Interviewer: The target is a thiamine-binding protein domain-containing protein from Halobacteria, possibly just one domain of it: MTVTASLSISPVDDSDVDFDAEVAAAIEALEDCDVRYETHPMETTLEANGLDAVFNAAQVATEAVDARRVATTLKIDHYREESLAVEEKVDRVEEHLDGEARSQ

The starting design is an 84-residue minibinder: SNFLESINFFQMGLIVYKLEKRLKKTDDPEVIRRLLSAVELLLRILAEVEKDEVLRNKPQFARVRRRAEELREAVKKKLAEVTS

In silico complex, binder last:
């Protein structure tokens, strides 16, 4: 069973945030999670074998950012049947199409 | 409009960090060329962001652009080293 998600993290209203340090902290936190992830300009896509891993990744990455306010958005796309693995692969192909023929 | 809210400099920072890590771990010219393409795409996005008066004046914009520019030069340097 595979769960895919979109994660977006923004430190908010904190002019003294050490931007480079907090970026590194968020990535290193995700590296320790049981998820696969890819970073994009508007979001980070996650893939995991369960909802709990997705929620944990969102929590840990958000907590890693040392800012007074952190705005985090998590959008989950959970297909629960085995036959949906093909449709899930279509979504992953679209992510790869940033380097391939992504049209539409 | 929500266009300004769609721009996420922190996410762009995550991209730069990941590309930097990948550059350090590879000597494969094909991979390095893909890294160059990725950072050049990010810089084209930042050039479009720069046209927006509000966004270009945010400190995070200048920081991400500088980091992306530095990464591009590092990628070019490494590509030259592995293909010479």
């Amino acid at each position: 069973m595979t769960v895919t998600a979109s994660l977006s993290i923004s430190p908010v209203d904190d002019s003294d945030v050490d931007f480079d340090a907090e970026v590194a902290a968020a990535i290193e936190a995700l590296e320790d999670c049981d998820v696969r992830y890819e970073t994009h300009p508007m979001e980070t896509t996650l893939e995991a074998n369960g909802l709990d891993a997705v929620f944990n990744a969102a929590q840990v990455a958000t907590e890693a950012v040392d800012a007074r306010r952190v705005a985090t958005t998590l959008k989950i796309d959970h297909y629960r049947e085995e036959s949906l693995a093909v449709e899930e692969k279509v979504d992953r192909v679209e992510e790869h199409l940033d380097g391939e023929a992504r049209s539409q | 409009s929500n266009f300004l809210e769609s721009i996420n400099f922190f996410q762009m920072g995550l991209i730069v960090y990941k590309l930097e890590k990948r550059l350090k771990k590879t000597d494969d010219p094909e991979v390095i060329r893909r890294l160059l393409s990725a950072v050049e795409l990010l810089l084209r996005i930042l050039a479009e962001v720069e046209k927006d008066e509000v966004l270009r004046n945010k400190p995070q914009f200048a920081r991400v652009r500088r980091r992306a520019e530095e990464l591009r030069e590092a990628v070019k340097k490494k590509l030259a080293e592995v293909t010479s």

Where do they meet?

Designer: These structures and outcomes are a model's predictions, plausible but never checked by measurement. The binder's first helix lies across a target helix and neighbouring strands. Its Phe10 nestles among target Ile9, Pro11, Phe19, Val23 and Val65, while its Gln11 hydrogen-bonds around the target's His40 to Thr44 turn. Binder Leu14 and Tyr17 cover target Val23 and Ile27, and binder Lys18 and Lys21 pair with target Glu31 and Glu28. The binder's fourth helix meets target Phe19 and Asp20.

Interviewer: What happens with Ile15 to Tyr and Lys18 to Tyr, both in the binder's first helix?

Designer: The candidate ranks far higher and becomes the parent, the design that changes are made on and compared with. Tyr15 keeps isoleucine's contacts with target Thr39, His40 and Pro41. Tyr18 gives up lysine's salt bridge to target Glu31 and lies along the strand from Tyr37 to Thr39. Broad rings may suit this surface, though neither change can be credited alone.

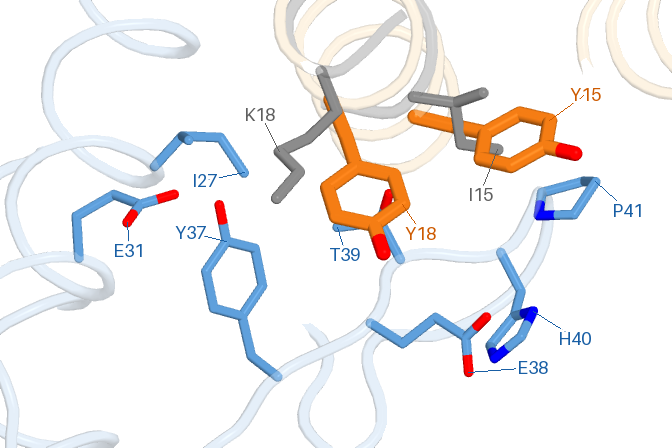
Binder Ile15 to Tyr and Lys18 to Tyr, old side chains gray and new orange, with target Ile27, Glu31 and Tyr37 through Pro41 in blue. Dashes in these pictures mark polar contacts in a single prediction; the discussion ignores those that don't recur across predictions.

Interviewer: And Gln11 to Gly?

Designer: That ranks lower. Glutamine hydrogen-bonds to target Thr44 and the backbone of His40 and Glu43, whereas glycine only grazes the target. Losing those bonds is the likely cost, and glycine may also loosen the helix.

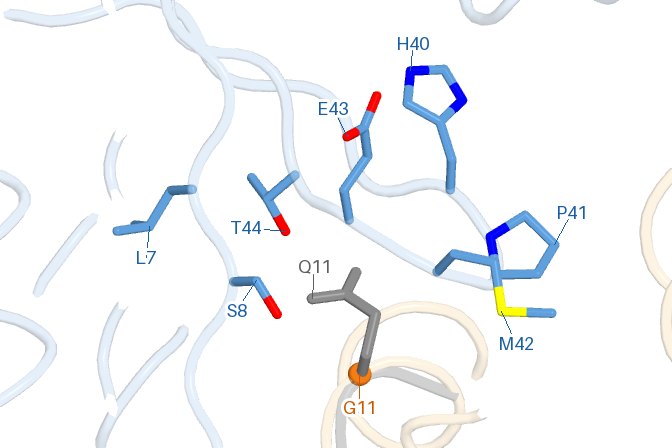
Binder Gln11 to Gly, beside target His40 through Thr44.

Interviewer: What about Arg63 to Glu, in the fourth helix?

Designer: It ranks about level, so the parent stays. Both side chains rest against target Phe19, but a salt bridge to target Asp20 gives way to neighbouring negative charges. Binder Arg66 now pairs with that aspartate, which may compensate.

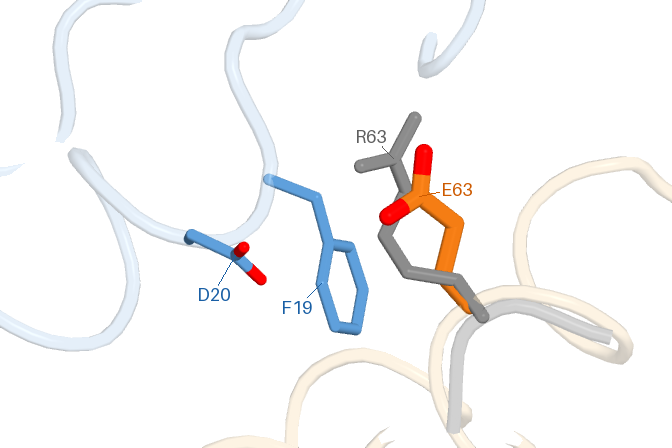
Binder Arg63 to Glu, with target Phe19 and Asp20.

Interviewer: How does Gly13 to Val fare together with Leu14 to Trp?

Designer: The ranking hardly moves, and neither is kept. Val13 leans on target Val23. Trp14 retains leucine's contacts, reaches target Ile9, Ala26 and Leu30, and hydrogen-bonds to Thr39. Meanwhile, binder Phe10 loses target Ala26, and binder Tyr17 shifts its hydrogen bond from target Glu28 to Asp20. The added bulk seems to rearrange the interface without improving it.

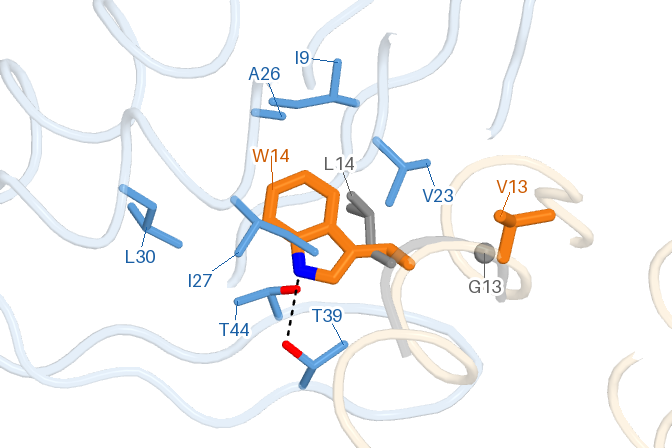
Binder Gly13 to Val and Leu14 to Trp, among target Ile9, Val23, Ala26, Ile27, Leu30 and Thr39.

Interviewer: Suppose the changes are Leu14 to Phe and Arg67 to Met?

Designer: This candidate ranks lower. Phe14 gains target Ala26, Leu30 and Thr39 but leaves Val23. In the fourth helix, Met67 touches target Phe19 and cannot replace arginine's salt bridge to Asp20. Either change could be responsible.

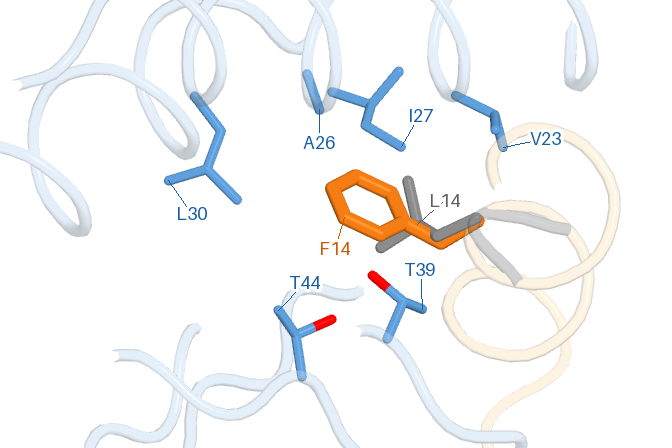
Binder Leu14 to Phe, with target Val23, Ala26, Ile27, Leu30 and Thr39.

Interviewer: What comes of Tyr18 to Leu with Arg66 to Val?

Designer: The pair ranks lower than the parent. Leu18 still meets target Tyr37 and Thr39, and adds Ile27 and Ala101, but loses Glu38. Binder Lys21 also loses its salt bridge to target Glu28. Position 66 has no consistent target contact before or after, which points toward the lost ring, though valine could also unsettle the fourth helix.

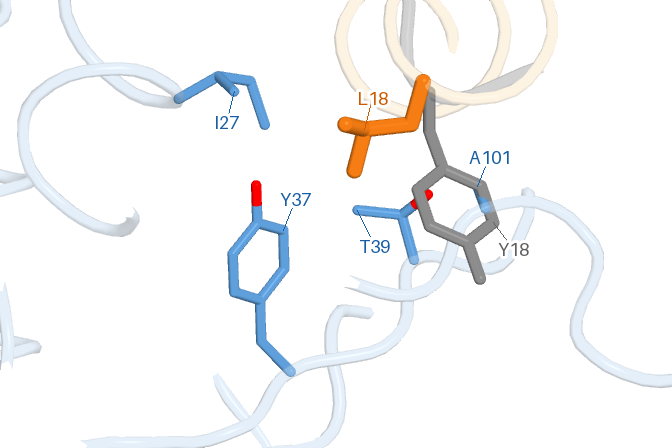
Binder Tyr18 to Leu, with the old binder overlaid on the new pose, near target Ile27, Tyr37, Thr39 and Ala101.

Interviewer: And Arg63 to Val?

Designer: It ranks essentially alongside the parent and is not kept. Valine maintains contact with target Phe19 without the salt bridge to Asp20, suggesting that this position can do without its charge.

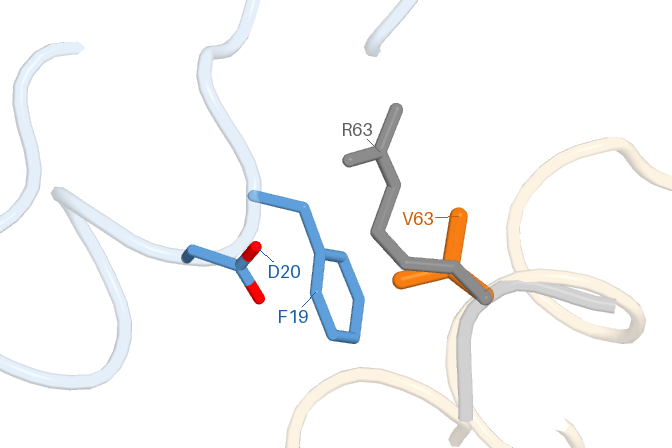
Binder Arg63 to Val, beside target Phe19 and Asp20.

Interviewer: What about Phe10 to Leu combined with Arg63 to Pro?

Designer: That ranks far lower. Leu10 stays in the pocket but no longer reaches target Phe19 or Ala26. Pro63 touches target Phe19 and loses the pairing with Asp20. An underfilled pocket and a helix strained by proline are both plausible causes, and this candidate cannot separate them.

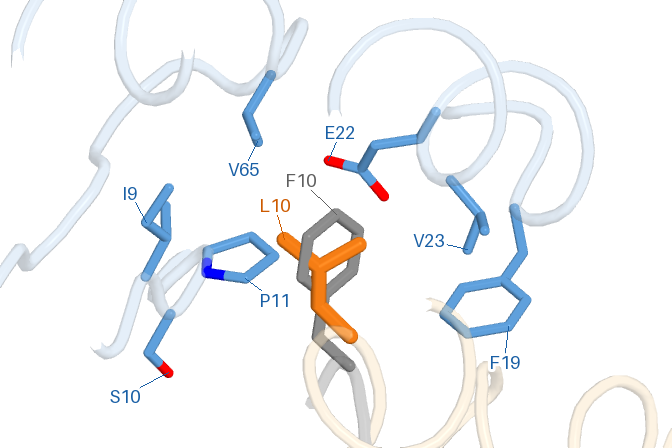
Binder Phe10 to Leu, among target Ile9, Pro11, Phe19, Glu22, Val23 and Val65.

Interviewer: How does Phe10 to Val do by itself?

Designer: It ranks far lower too. Phenylalanine spans a largely hydrophobic pocket between the target's strand and helix. With valine, the binder cannot be placed reliably, so there are no new contacts to interpret. A short, branched side chain probably leaves too much of the pocket empty.

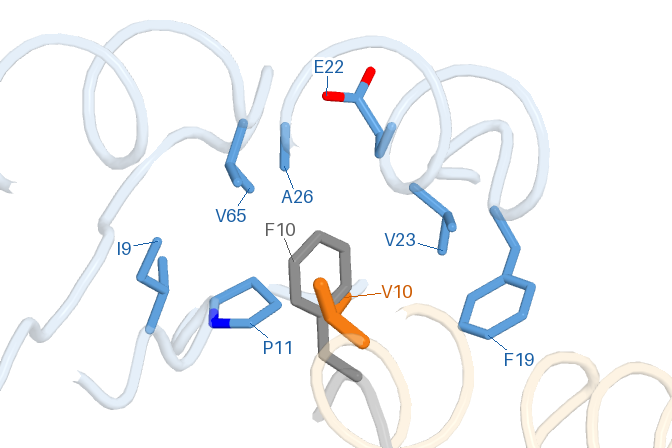
Binder Phe10 to Val, with target Ile9, Pro11, Phe19, Val23, Ala26 and Val65.

Interviewer: And Phe10 to Tyr?

Designer: Tyrosine ranks lower, so phenylalanine stays. The ring keeps most of its neighbours and adds a hydrogen bond to the backbone of target Glu22, but loses Ile9 and Ala26. Accommodating a polar hydroxyl may keep it from seating as well.

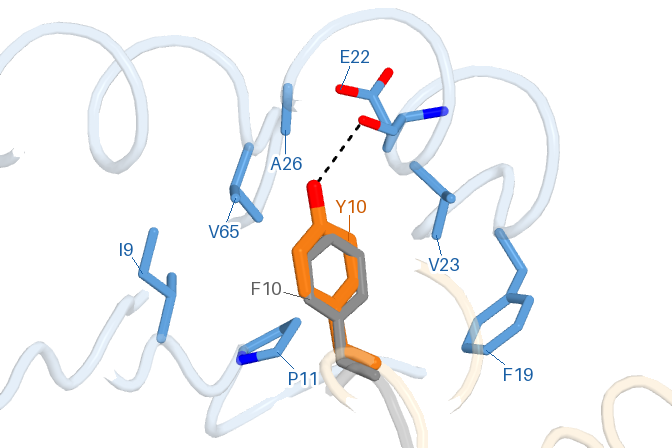
Binder Phe10 to Tyr, among target Ile9, Pro11, Phe19, Glu22, Val23 and Ala26.

Interviewer: What does Ala38 to Arg do, in the second helix?

Designer: It ranks higher and becomes the parent. Alanine makes no lasting contact with the target, while the long, positive arginine reaches the target's Glu38 to form a salt bridge. Binder Leu41 also settles against target Pro41. The gain plausibly comes from engaging more of the second helix.

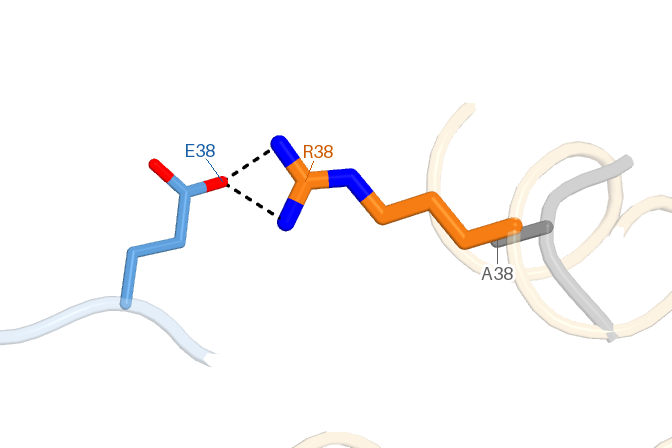
Binder Ala38 to Arg, with target Glu38.

Interviewer: How about Phe9 to Tyr, in the first helix?

Designer: There is no real difference in rank, and the parent stands. Phenylalanine rests on target Phe19, whereas tyrosine only brushes it, so that contact probably contributes little.

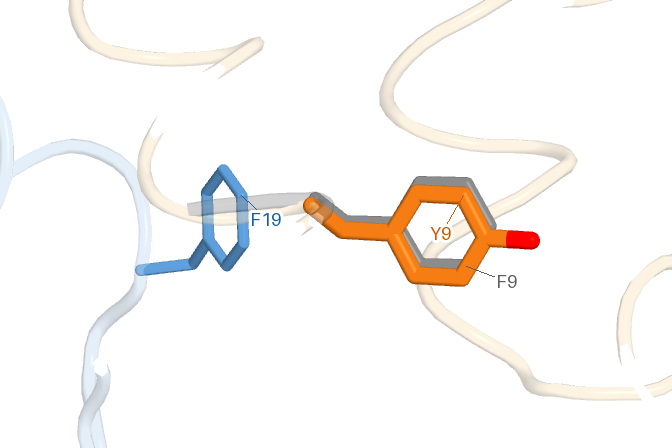
Binder Phe9 to Tyr, beside target Phe19.

Interviewer: What if Gln11 to Gly and Arg67 to Met come together?

Designer: The candidate ranks far lower. Gly11 forfeits the hydrogen bonds to target His40, Glu43 and Thr44, and Met67 trades the salt bridge with target Asp20 for contact with Phe19. Binder Leu41 also leaves target Pro41. Removing polar attachments on both sides of the site may explain the size of the drop.

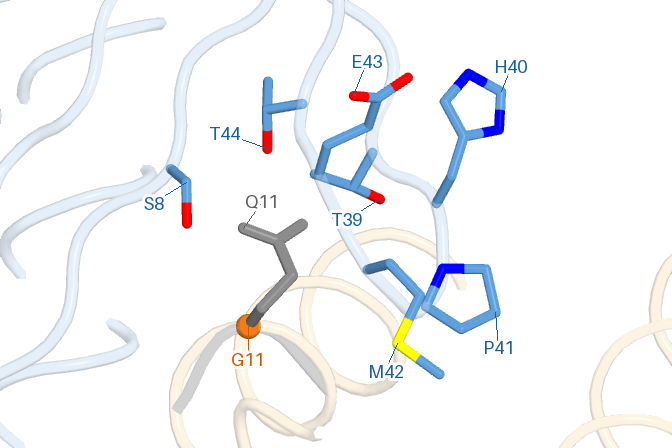
Binder Gln11 to Gly, with target Ser8 and Thr39 through Thr44.

Interviewer: And Tyr15 to Ala with Arg67 to Pro?

Designer: They rank about even with the parent and are not carried forward. Ala15 still touches target Thr39 and His40 but not Pro41, and Pro67 loses the salt bridge to target Asp20. Binder Met12 and Leu42 move onto target Pro41, and the backbone of binder Leu14 hydrogen-bonds to target Thr39. That may compensate, though the contacts don't explain why a helix tolerates proline here.

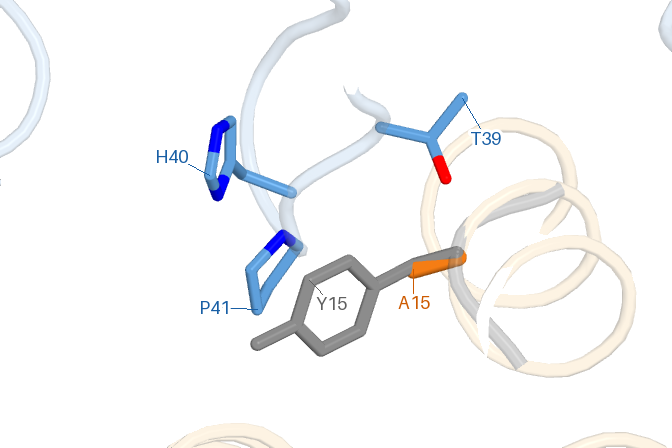
Binder Tyr15 to Ala, with the old binder overlaid on the new pose, near target Thr39, His40 and Pro41.

Interviewer: Where does Arg63 to Leu rank?

Designer: Higher, and it becomes the parent. Leucine sits against target Phe19 and drops arginine's salt bridge to Asp20. Glutamate and valine also touch that ring, with no gain on the earlier parent, so contact alone is no explanation. Leucine may combine a better hydrophobic fit with a stronger helical preference than valine's.

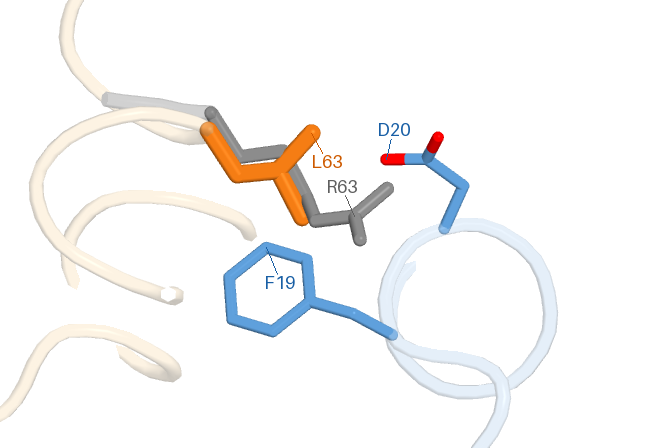
Binder Arg63 to Leu, with target Phe19 and Asp20.

Interviewer: What happens with Phe9 to Ile and Phe10 to Ile?

Designer: Together they rank far lower. In the parent, Phe9 only skims target Phe19, while Phe10 fills the pocket. The candidate has no dependable predicted placement. Losing the ring at position 10 is the likelier cause, given the result with valine, but position 9 may contribute.

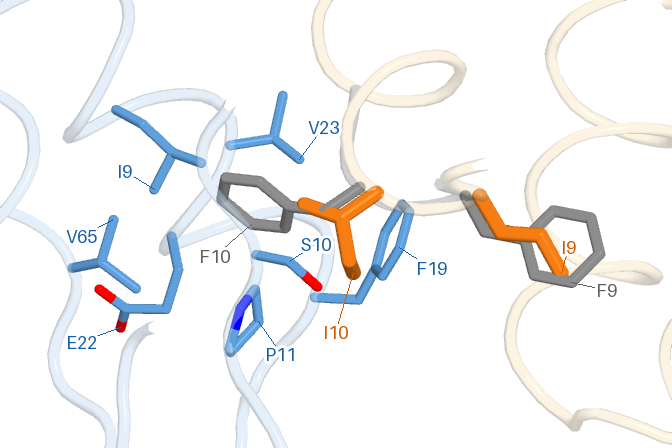
Binder Phe9 to Ile and Phe10 to Ile, overlaid on the parent's pose, among target Ile9, Pro11, Phe19, Val23 and Val65.

Interviewer: And Ile45 to Met, in the second helix?

Designer: Its rank is much the same, so isoleucine stays. Methionine keeps the contact with target Pro41 and extends to Met42, apparently without benefit.

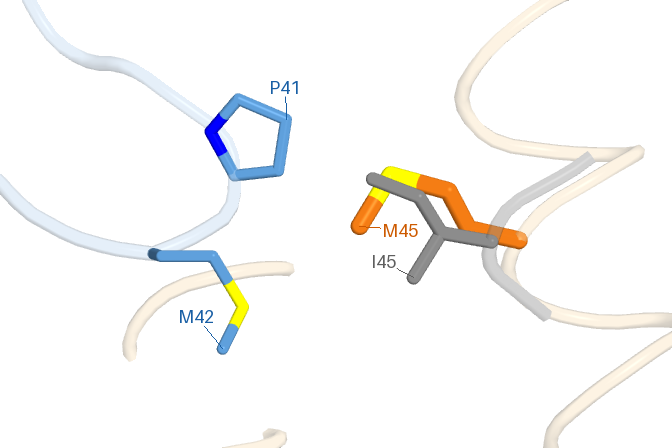
Binder Ile45 to Met, beside target Pro41 and Met42.

Interviewer: Which design ranks highest overall?

Designer: The one carrying Ile15 to Tyr, Lys18 to Tyr, Ala38 to Arg and Arg63 to Leu. It ranks far higher than the start, and its interface is predicted with confidence. Its sequence is: SNFLESINFFQMGLYVYYLEKRLKKTDDPEVIRRLLSRVELLLRILAEVEKDEVLRNKPQFALVRRRAEELREAVKKKLAEVTS

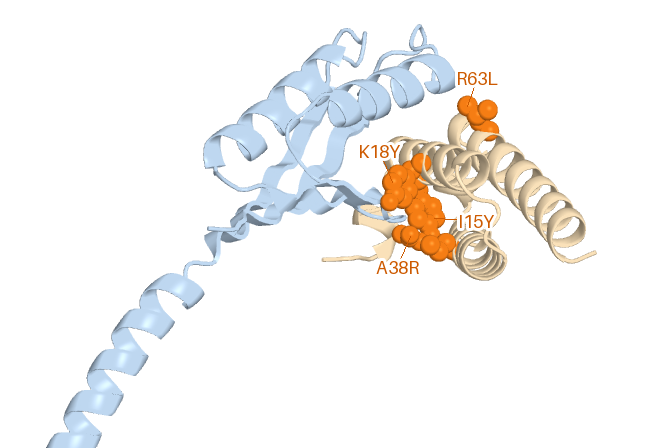
The whole final complex, with the target pale blue, the binder pale orange and side chains that differ from the start as orange spheres.

Interviewer: So what does this target want from a binder?

Designer: The predictions favor phenylalanine at binder position 10, filling the pocket around target Ile9, Phe19 and Val23, and glutamine at 11, hydrogen-bonding to the turn around target His40. Along the target's strand from Tyr37, they favor tyrosines at binder positions 15 and 18. Those arrive together, though 15 looks the more forgiving. At the edges, they favor arginine at 38 opposite the target's Glu38, and leucine at 63 against target Phe19. Leucine seems sufficient at 14. Binder Arg67 pairs with target Asp20, but its value is uncertain because it never changes alone.

They argue against shrinking binder Phe10 or giving it a hydroxyl, removing the side chain of Gln11 and, less certainly, giving up the ring of Tyr18. Extra contact is not enough either: the candidates with larger or longer side chains at binder positions 13, 14 and 45 reach more of the target there without ranking higher.